A shallow sticker of grease is rarely enough to hold a protein, and this site mixes aromatic and aliphatic side chains with charged ones, spread over helices and loops. A binder has to cover the nonpolar groups while leaving the polar ones a partner or access to water. The target is a HigA family addiction module antidote protein from Aurantiacibacter aquimixticola, possibly just one domain of it, and the binder is a nanobody.

Target sequence: MHPSLISHPGPWMLRTFLEPYNISVTEMAKHIGVSRQNMSALLNGRSAMSARMALSFEKAFGVKADTLLRMQVAYDLAQLKLKGEEPDVKRLECVG

Starting nanobody: QVQLVESGGGLVQAGGSLRLSCAASGLTPSDYNPGWFRQAPGKEREFVAAILKNGPTNYADSVKGRFTISRDNSKNTQYLQMNSLKPEDTAVYYCAAFRITRKGGFSLRFYWGQGTQVTVSS

The two are predicted to dock like this:
Amino acid sequence: MHPSLISHPGPWMLRTFLEPYNISVTEMAKHIGVSRQNMSALLNGRSAMSARMALSFEKAFGVKADTLLRMQVAYDLAQLKLKGEEPDVKRLECVG
Amino acid sequence: QVQLVESGGGLVQAGGSLRLSCAASGLTPSDYNPGWFRQAPGKEREFVAAILKNGPTNYADSVKGRFTISRDNSKNTQYLQMNSLKPEDTAVYYCAAFRITRKGGFSLRFYWGQGTQVTVSS
């Protein structure tokens, strides 16, 4: 998949589940038991999807937690590539 | 026990139409908000359409004007009428039922169908 097509799971949850059903950030934060600030940071892509948060979304929406965590991993890797921030590391050589 | 069963998928030429159906059991029509989602190969599931409490409808921009969500409470069934189909509409379509209550505090329960394939050939 092209890196520019990889979605952060937070904004993806916001656009796919919360906005279409008019669920507010405040309501979602209260339902899951986190601060509104923490929820807003995640849903706007300013913080990463944690395992605890992924499980909370799975319980609420039935989206598998590992799907959300894999989205976060793919997003993080894609952002390094798009920003030209890949580490400059040579492959270790195995001589035999 | 809640079940959602989709039907009506298939192969259709671009410009054509399909109507998807989703029969619910284990839910009372007044207790949930209907919805449709889709997932194309290699992509994340995306929102397509929903009916909110008291009747307003929401659509993804990509389907607005072409797709219509509706429901028949007497059959506990929701529908997605898809017109002017395009190859990019090719996906597995999922029926959804979403119970949101705000009386006495926010409460959320979400149910999925197993999906039905829609393939639009060019």
């Amino acid at each position: 998949m092209h890196p520019s097509l990889i979605s952060h799971p937070g904004p993806w949850m916001l656009r796919t589940f919360l906005e279409p059903y008019n669920i507010s950030v405040t309501e979602m934060a209260k339902h899951i038991g986190v601060s509104r600030q923490n929820m807003s940071a995640l849903l706007n892509g300013r913080s990463a999807m944690s395992a605890r948060m992924a499980l909370s979304f799975e319980k609420a929406f039935g989206v598998k937690a590992d799907t959300l965590l894999r989205m976060q991993v793919a997003y993080d890797l894609a952002q390094l590539k798009l920003k030209g921030e890949e580490p400059d590391v040579k492959r270790l050589e195995c001589v035999g | 026990q809640v079940q959602l069963v989709e039907s009506g998928g298939g192969l259709v030429q671009a410009g054509g139409s399909l109507r998807l159906s989703c029969a619910a059991s284990g839910l009372t029509p007044s207790d949930y908000n209907p919805g449709w989602f889709r997932q194309a190969p290699g992509k994340e599931r995306e929102f397509v359409a929903a009916i909110l409490k008291n009747g307003p409808t929401n659509y993804a921009d990509s389907v607005k004007g072409r797709f219509t969500i509706s429901r028949d409470n007497s059959k506990n069934t929701q529908y997605l009428q898809m017109n002017s189909l395009k190859p990019e509409d090719t996906a597995v379509y999922y029926c959804a039922a979403f119970r949101i209550t705000r009386k006495g505090g926010f409460s959320l329960r979400f149910y999925w169908g197993q999906g039905t394939q829609v393939t639009v050939s060019s």

All structures and binding effects here are computed, and none is measured. Numbering is sequential along each chain and follows no antibody scheme. Each mutant is made from the best nanobody so far, called the reference, and compared with it.

## Mutant 1: G35→V

What does G35→V do in CDR1?

Prediction: It is expected to reduce affinity. The glycine only grazes target Y21, and with valine the model cannot place the binder confidently. There may be no room for a branched side chain.

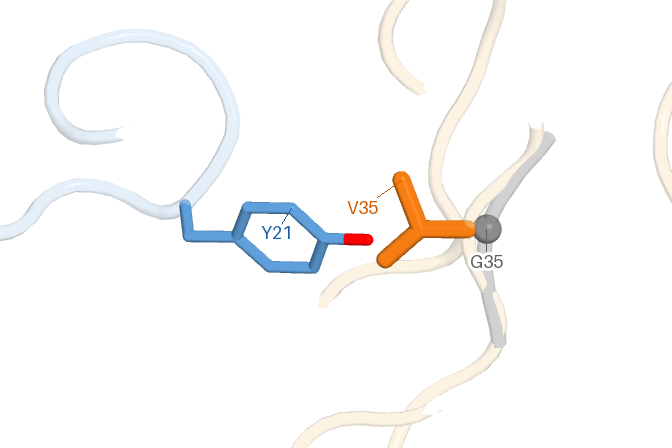
G35→V near target Y21, laid onto the reference pose, with the old side chain gray, the new one orange and target residues blue. Each close-up shows one of several predicted models, with close polar atoms joined by dashes; the text counts only contacts that most of the models share.

## Mutant 2: L108→N

How does CDR3 respond to the polar mutation L108→N?

Prediction: Expected affinity is about the same, and leucine stays. Leucine rests against target H31, A60 and F61, whereas asparagine only skims H31 and A60. Binder I100 also loses target I23, and binder R102 loses its hydrogen bond to target N22 and its packing against E27. The contacts do not explain why this costs so little.

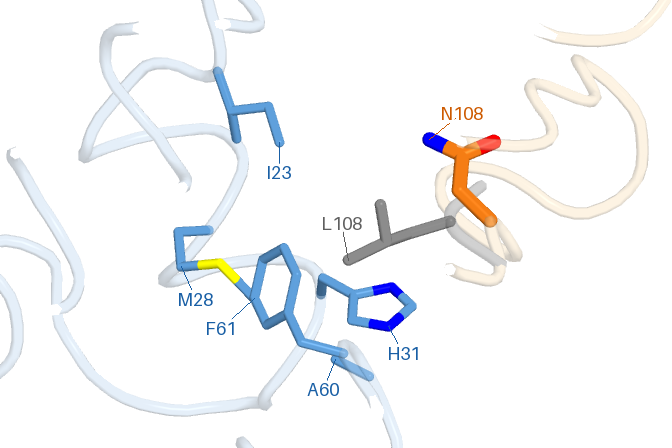
L108→N with target I23, M28, H31, A60 and F61.

## Mutant 3: G35→L

What about G35→L, which branches farther from the backbone than valine?

Prediction: This mutant is predicted to bind worse. Glycine's light touch on target Y21 gives way to an uncertain binding mode, again suggesting limited space.

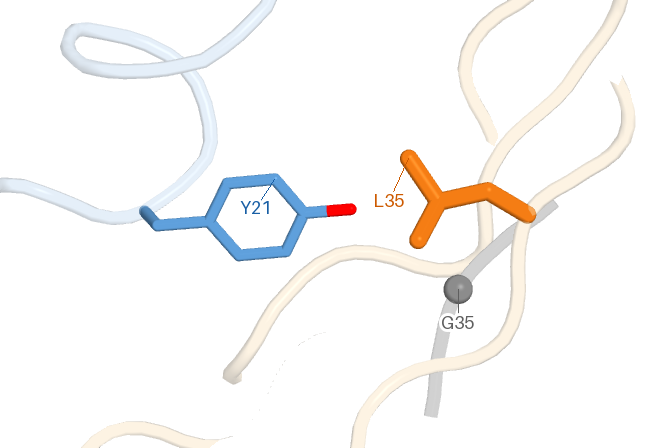
G35→L beside target Y21.

## Mutant 4: P34→W

What follows when P34→W puts a large aromatic group in CDR1?

Prediction: The mutation is expected to reduce affinity greatly. Proline hardly reaches target Y21, and tryptophan yields no reliable pose. Added bulk, or the loss of proline's rigidity, may distort the loop.

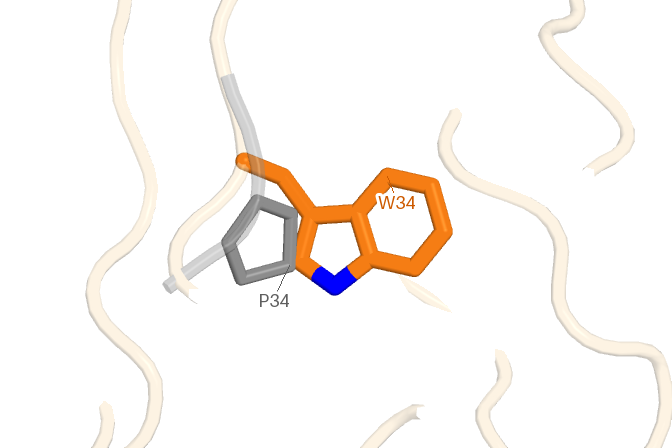
P34→W, with no target residue close enough to draw.

## Mutant 5: G35→Y

How does an aromatic ring fare in G35→Y?

Prediction: Binding is predicted to be worse. Where glycine brushes target Y21, tyrosine meets target F17, and the binder shifts. Binder N33 gains a hydrogen bond to Y21 and binder K53 reaches target P20 and Y21, but binder F37 loses target T16, F17 and Y21. The ring seems to fit only by displacing existing packing.

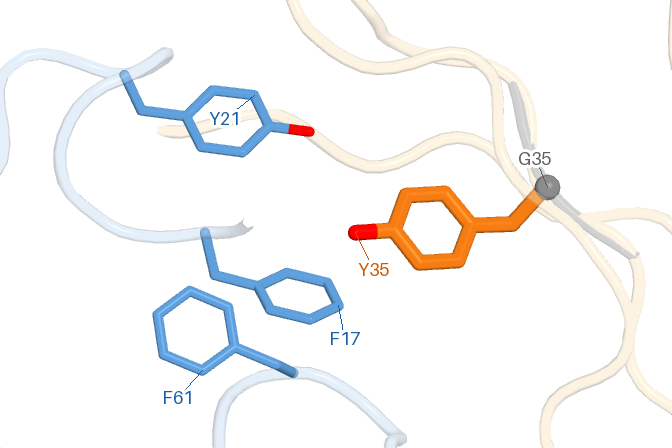
G35→Y with target F17, Y21 and F61, the old binder laid onto the new pose.

## Mutant 6: N33→L

Does it matter if N33→L swaps a CDR1 amide for a hydrocarbon?

Prediction: Modelled affinity is essentially unchanged, so asparagine remains. Both side chains lie against target Y21, which suggests that this contact does not depend on the amide.

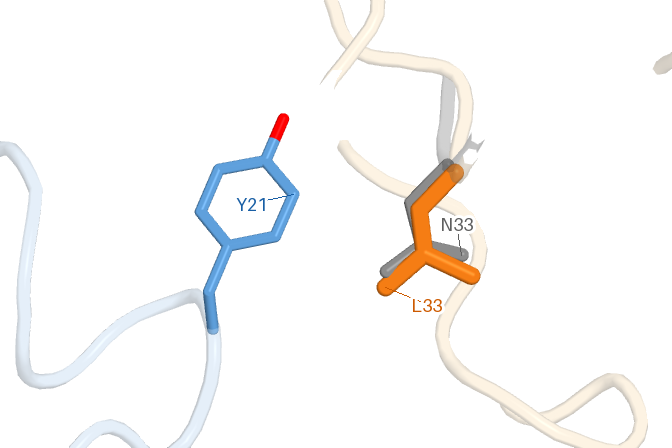
N33→L beside target Y21.

## Mutant 7: L52→E

What does a negative charge in CDR2, L52→E, bring?

Prediction: It is expected to reduce affinity. Leucine covers part of target Y21, and glutamate trades that contact for a hydrogen bond to target N22. A carboxylate is already well served by water, so the new bond probably does not repay the lost packing.

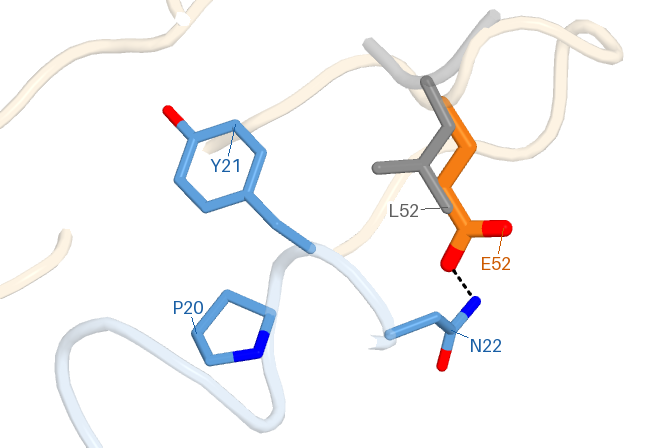
L52→E with target P20, Y21 and N22.

## Mutant 8: F98→W

What happens when F98→W enlarges a ring in CDR3?

Prediction: The nanobody is predicted to bind worse. Phenylalanine sits among target Y21, I23 and F61, while tryptophan leaves the complex without a convincing arrangement. The larger ring may overfill this space.

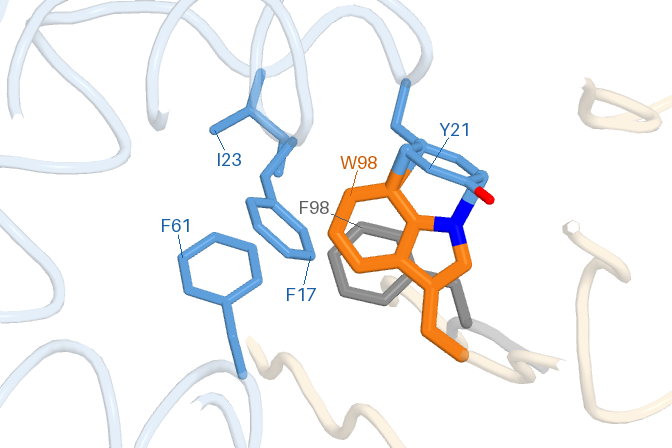
F98→W with target F17, Y21, I23 and F61.

## Mutant 9: F106→H

How does a smaller, polar ring, F106→H, affect CDR3?

Prediction: It is expected to enhance affinity, and this mutant becomes the reference. Phenylalanine lies against target I23, E27 and H31. Histidine instead meets target K30, and a backbone hydrogen bond links it to H31.

Binder L108 gains target M28 and a backbone hydrogen bond to H31, and the backbone of binder F110 bonds to that of target A60. Meanwhile binder E44, F47 and I100 lose target M71, T16 and Y21, respectively. A polar ring plausibly suits this charged stretch of helix and lets the loop settle against it.

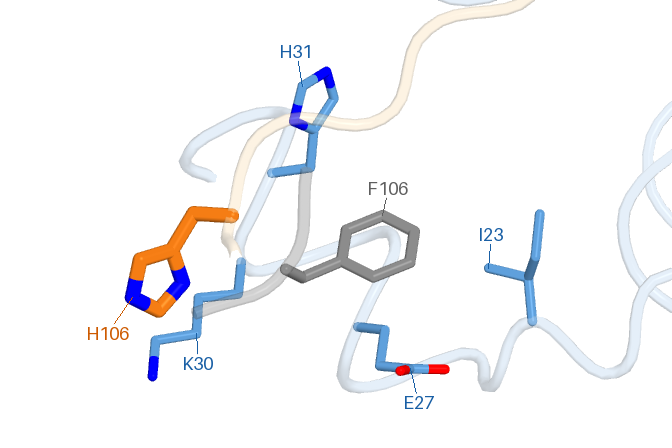
F106→H with target I23, E27, K30 and H31.

## Mutant 10: S107→T

What does the extra methyl group of S107→T do next door?

Prediction: Binding is predicted to stay about level, and serine is kept. Either residue only grazes target H31, so the methyl has little to engage.

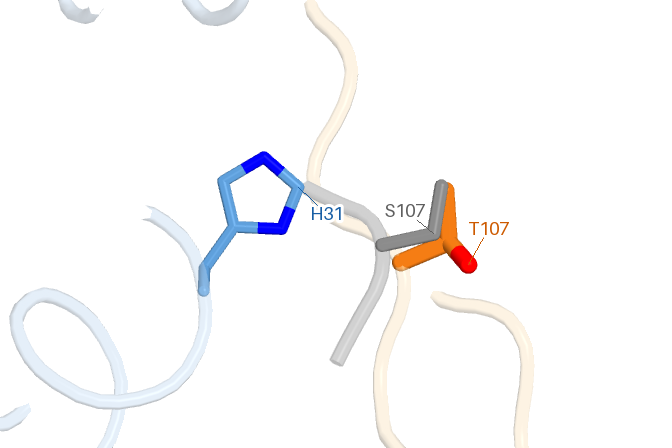
S107→T near target H31.

## Mutant 11: F110→I

What if F110→I replaces a CDR3 ring with a branched chain?

Prediction: This mutant is predicted to bind far worse. Phenylalanine contacts target F17, Y21 and F61, with a backbone hydrogen bond to A60. Isoleucine keeps F17 and F61 but loses Y21 and the bond, although binder F98 picks up F61. This aromatic cluster appears to need the reach and flat shape of a ring.

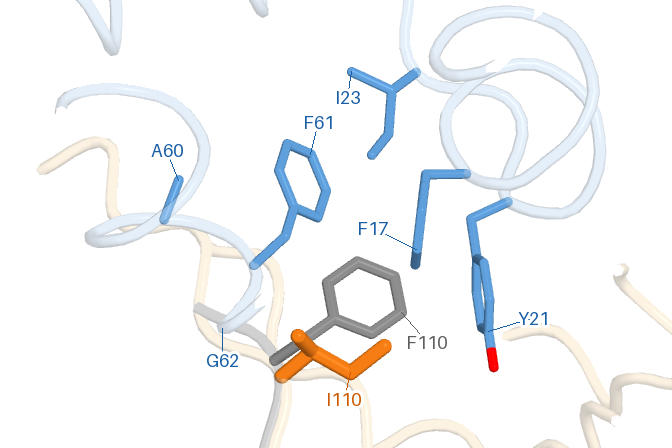
F110→I with target F17, Y21, I23, A60, F61 and G62.

## Mutant 12: A50→L

How does more nonpolar surface in CDR2, from A50→L, play out?

Prediction: It is expected to reduce affinity sharply. Alanine touches target Y21, and leucine touches both P20 and Y21. The contacts alone do not explain the loss, though crowding is a possibility.

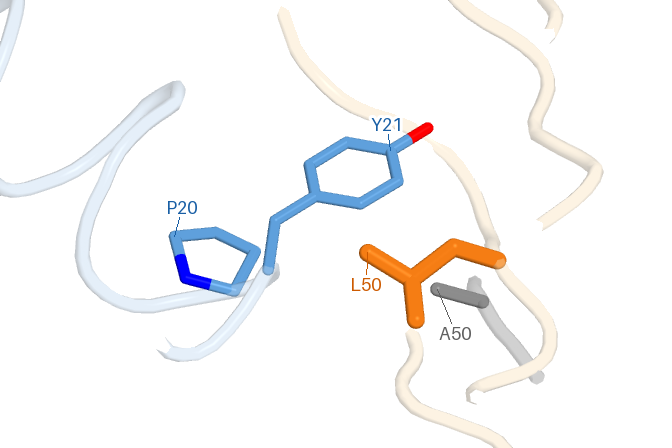
A50→L with target P20 and Y21.

## Mutant 13: H106→W

What comes of H106→W, which offers a ring NH on a larger frame?

Prediction: Worse binding is predicted. Tryptophan leans on target E27, giving up histidine's contact with K30 and the backbone hydrogen bond to H31. Since histidine also outperforms phenylalanine, a compact polar ring seems to suit this spot.

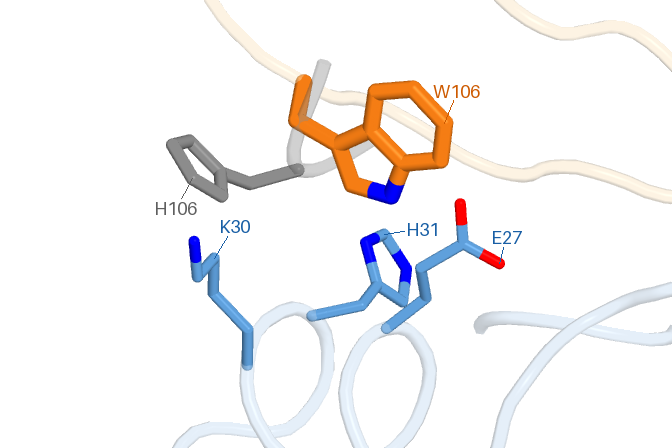
H106→W with target E27, K30 and H31.

## Mutant 14: A50→P

What is the effect of constraining the CDR2 backbone with A50→P?

Prediction: The mutant is predicted to bind much worse. Alanine rests on target Y21, but with proline no dependable pose emerges. Proline removes a backbone NH and, like leucine, adds bulk, so either mutation may upset a close fit.

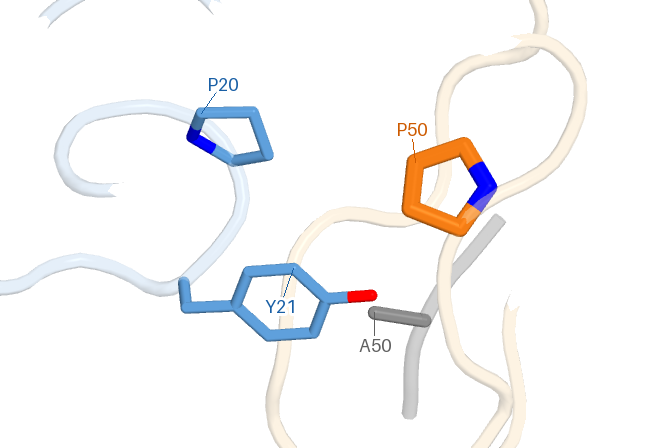
A50→P with target P20 and Y21.

## Mutant 15: F98→V

What happens when F98→V shrinks a CDR3 side chain?

Prediction: This mutant is predicted to bind better and becomes the reference, retaining H106. Phenylalanine contacts target Y21 and I23, and valine keeps only Y21. However, binder I100 now reaches I23, binder R102 forms a salt bridge with target E27, and binder E44 regains target M71. Given the poorer result with tryptophan, less bulk here probably lets other residues seat themselves.

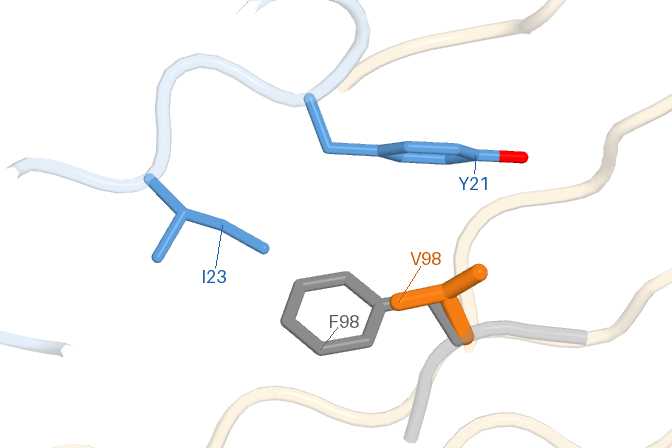
F98→V with target Y21 and I23.

## Mutant 16: L108→P

How does the CDR3 loop take L108→P?

Prediction: The mutation is expected to reduce affinity. Leucine now spans target I23, M28, H31 and F61. Proline keeps only H31, including the backbone hydrogen bond. Lost packing may be the cause, but asparagine is tolerated in the starting design, so proline's rigidity or the loop's altered seating may also matter.

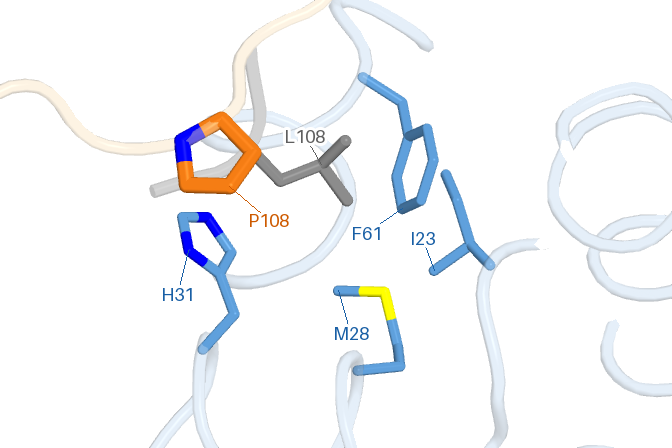
L108→P with target I23, M28, H31 and F61.

## Mutant 17: P34→Y

What does P34→Y do to CDR1 in this reference?

Prediction: The mutant is predicted to bind worse. Both residues make a backbone hydrogen bond to target Y21, and binder F47 even regains target T16, so the contacts leave the result unexplained. As with tryptophan, the loop may prefer proline's compact, fixed shape.

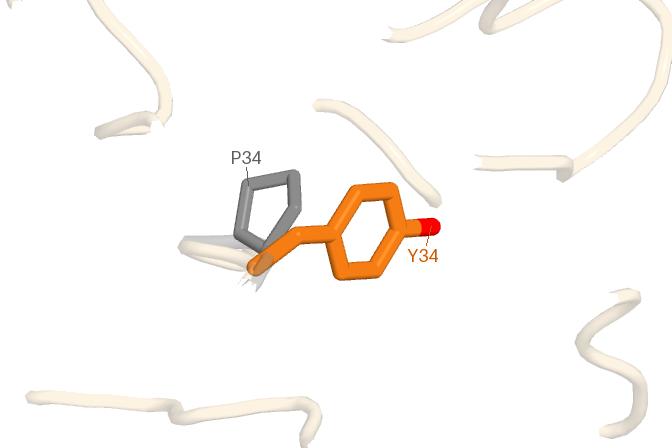
P34→Y, with no target residue near enough to show.

## Mutant 18: S107→T

How does S107→T behave with V98 in place?

Prediction: Expected affinity again hardly moves, and serine stays. Both side chains still make only glancing contact with target H31.

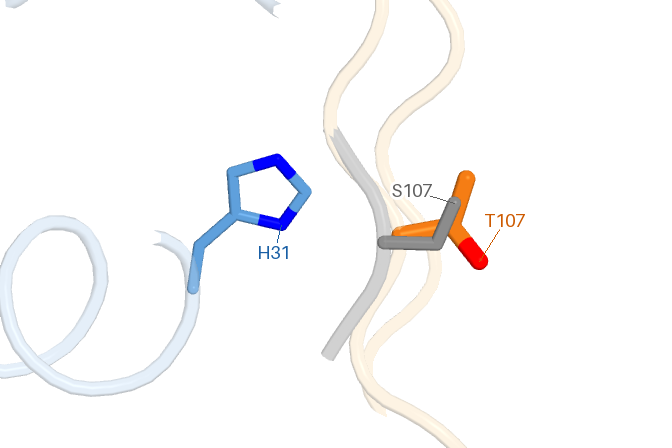
S107→T beside target H31.

## What the predictions favor

The best design carries F106→H + F98→V. It is predicted to bind far better than the starting nanobody, with moderate confidence in the modelled interface.

Final nanobody: QVQLVESGGGLVQAGGSLRLSCAASGLTPSDYNPGWFRQAPGKEREFVAAILKNGPTNYADSVKGRFTISRDNSKNTQYLQMNSLKPEDTAVYYCAAVRITRKGGHSLRFYWGQGTQVTVSS

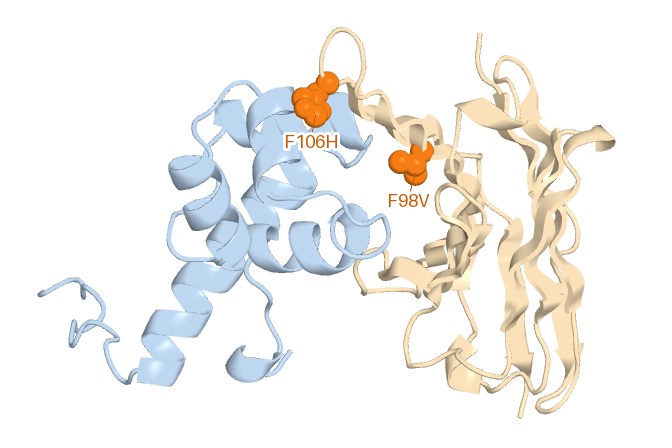
The final complex, with the target pale blue, the binder pale orange and the side chains from F106→H + F98→V as orange spheres.

The predictions favor a binder that surrounds target Y21, here with N33, P34, F37, A50, L52, V98 and F110. Aromatic binder residues F37, F110 and W112 cover target F17, while L108 and F110 meet target F61. Hydrogen bonds involving backbone atoms tie the binder to target W12, P20, Y21, H31, A60 and F61, and binder R102 pairs with target E27.

On the binder, the favored choices are glycine at 35, alanine at 50, proline at 34, nonpolar leucine at 52 and phenylalanine at 110, along with a small nonpolar side chain at 98 and a compact polar ring at 106. Positions 33 and 107 tolerate the modest changes tried. The predictions argue against added bulk at 34, 35, 50 and 98, proline at 50 or 108, glutamate at 52, a large hydrophobic ring at 106 and removing the ring at 110.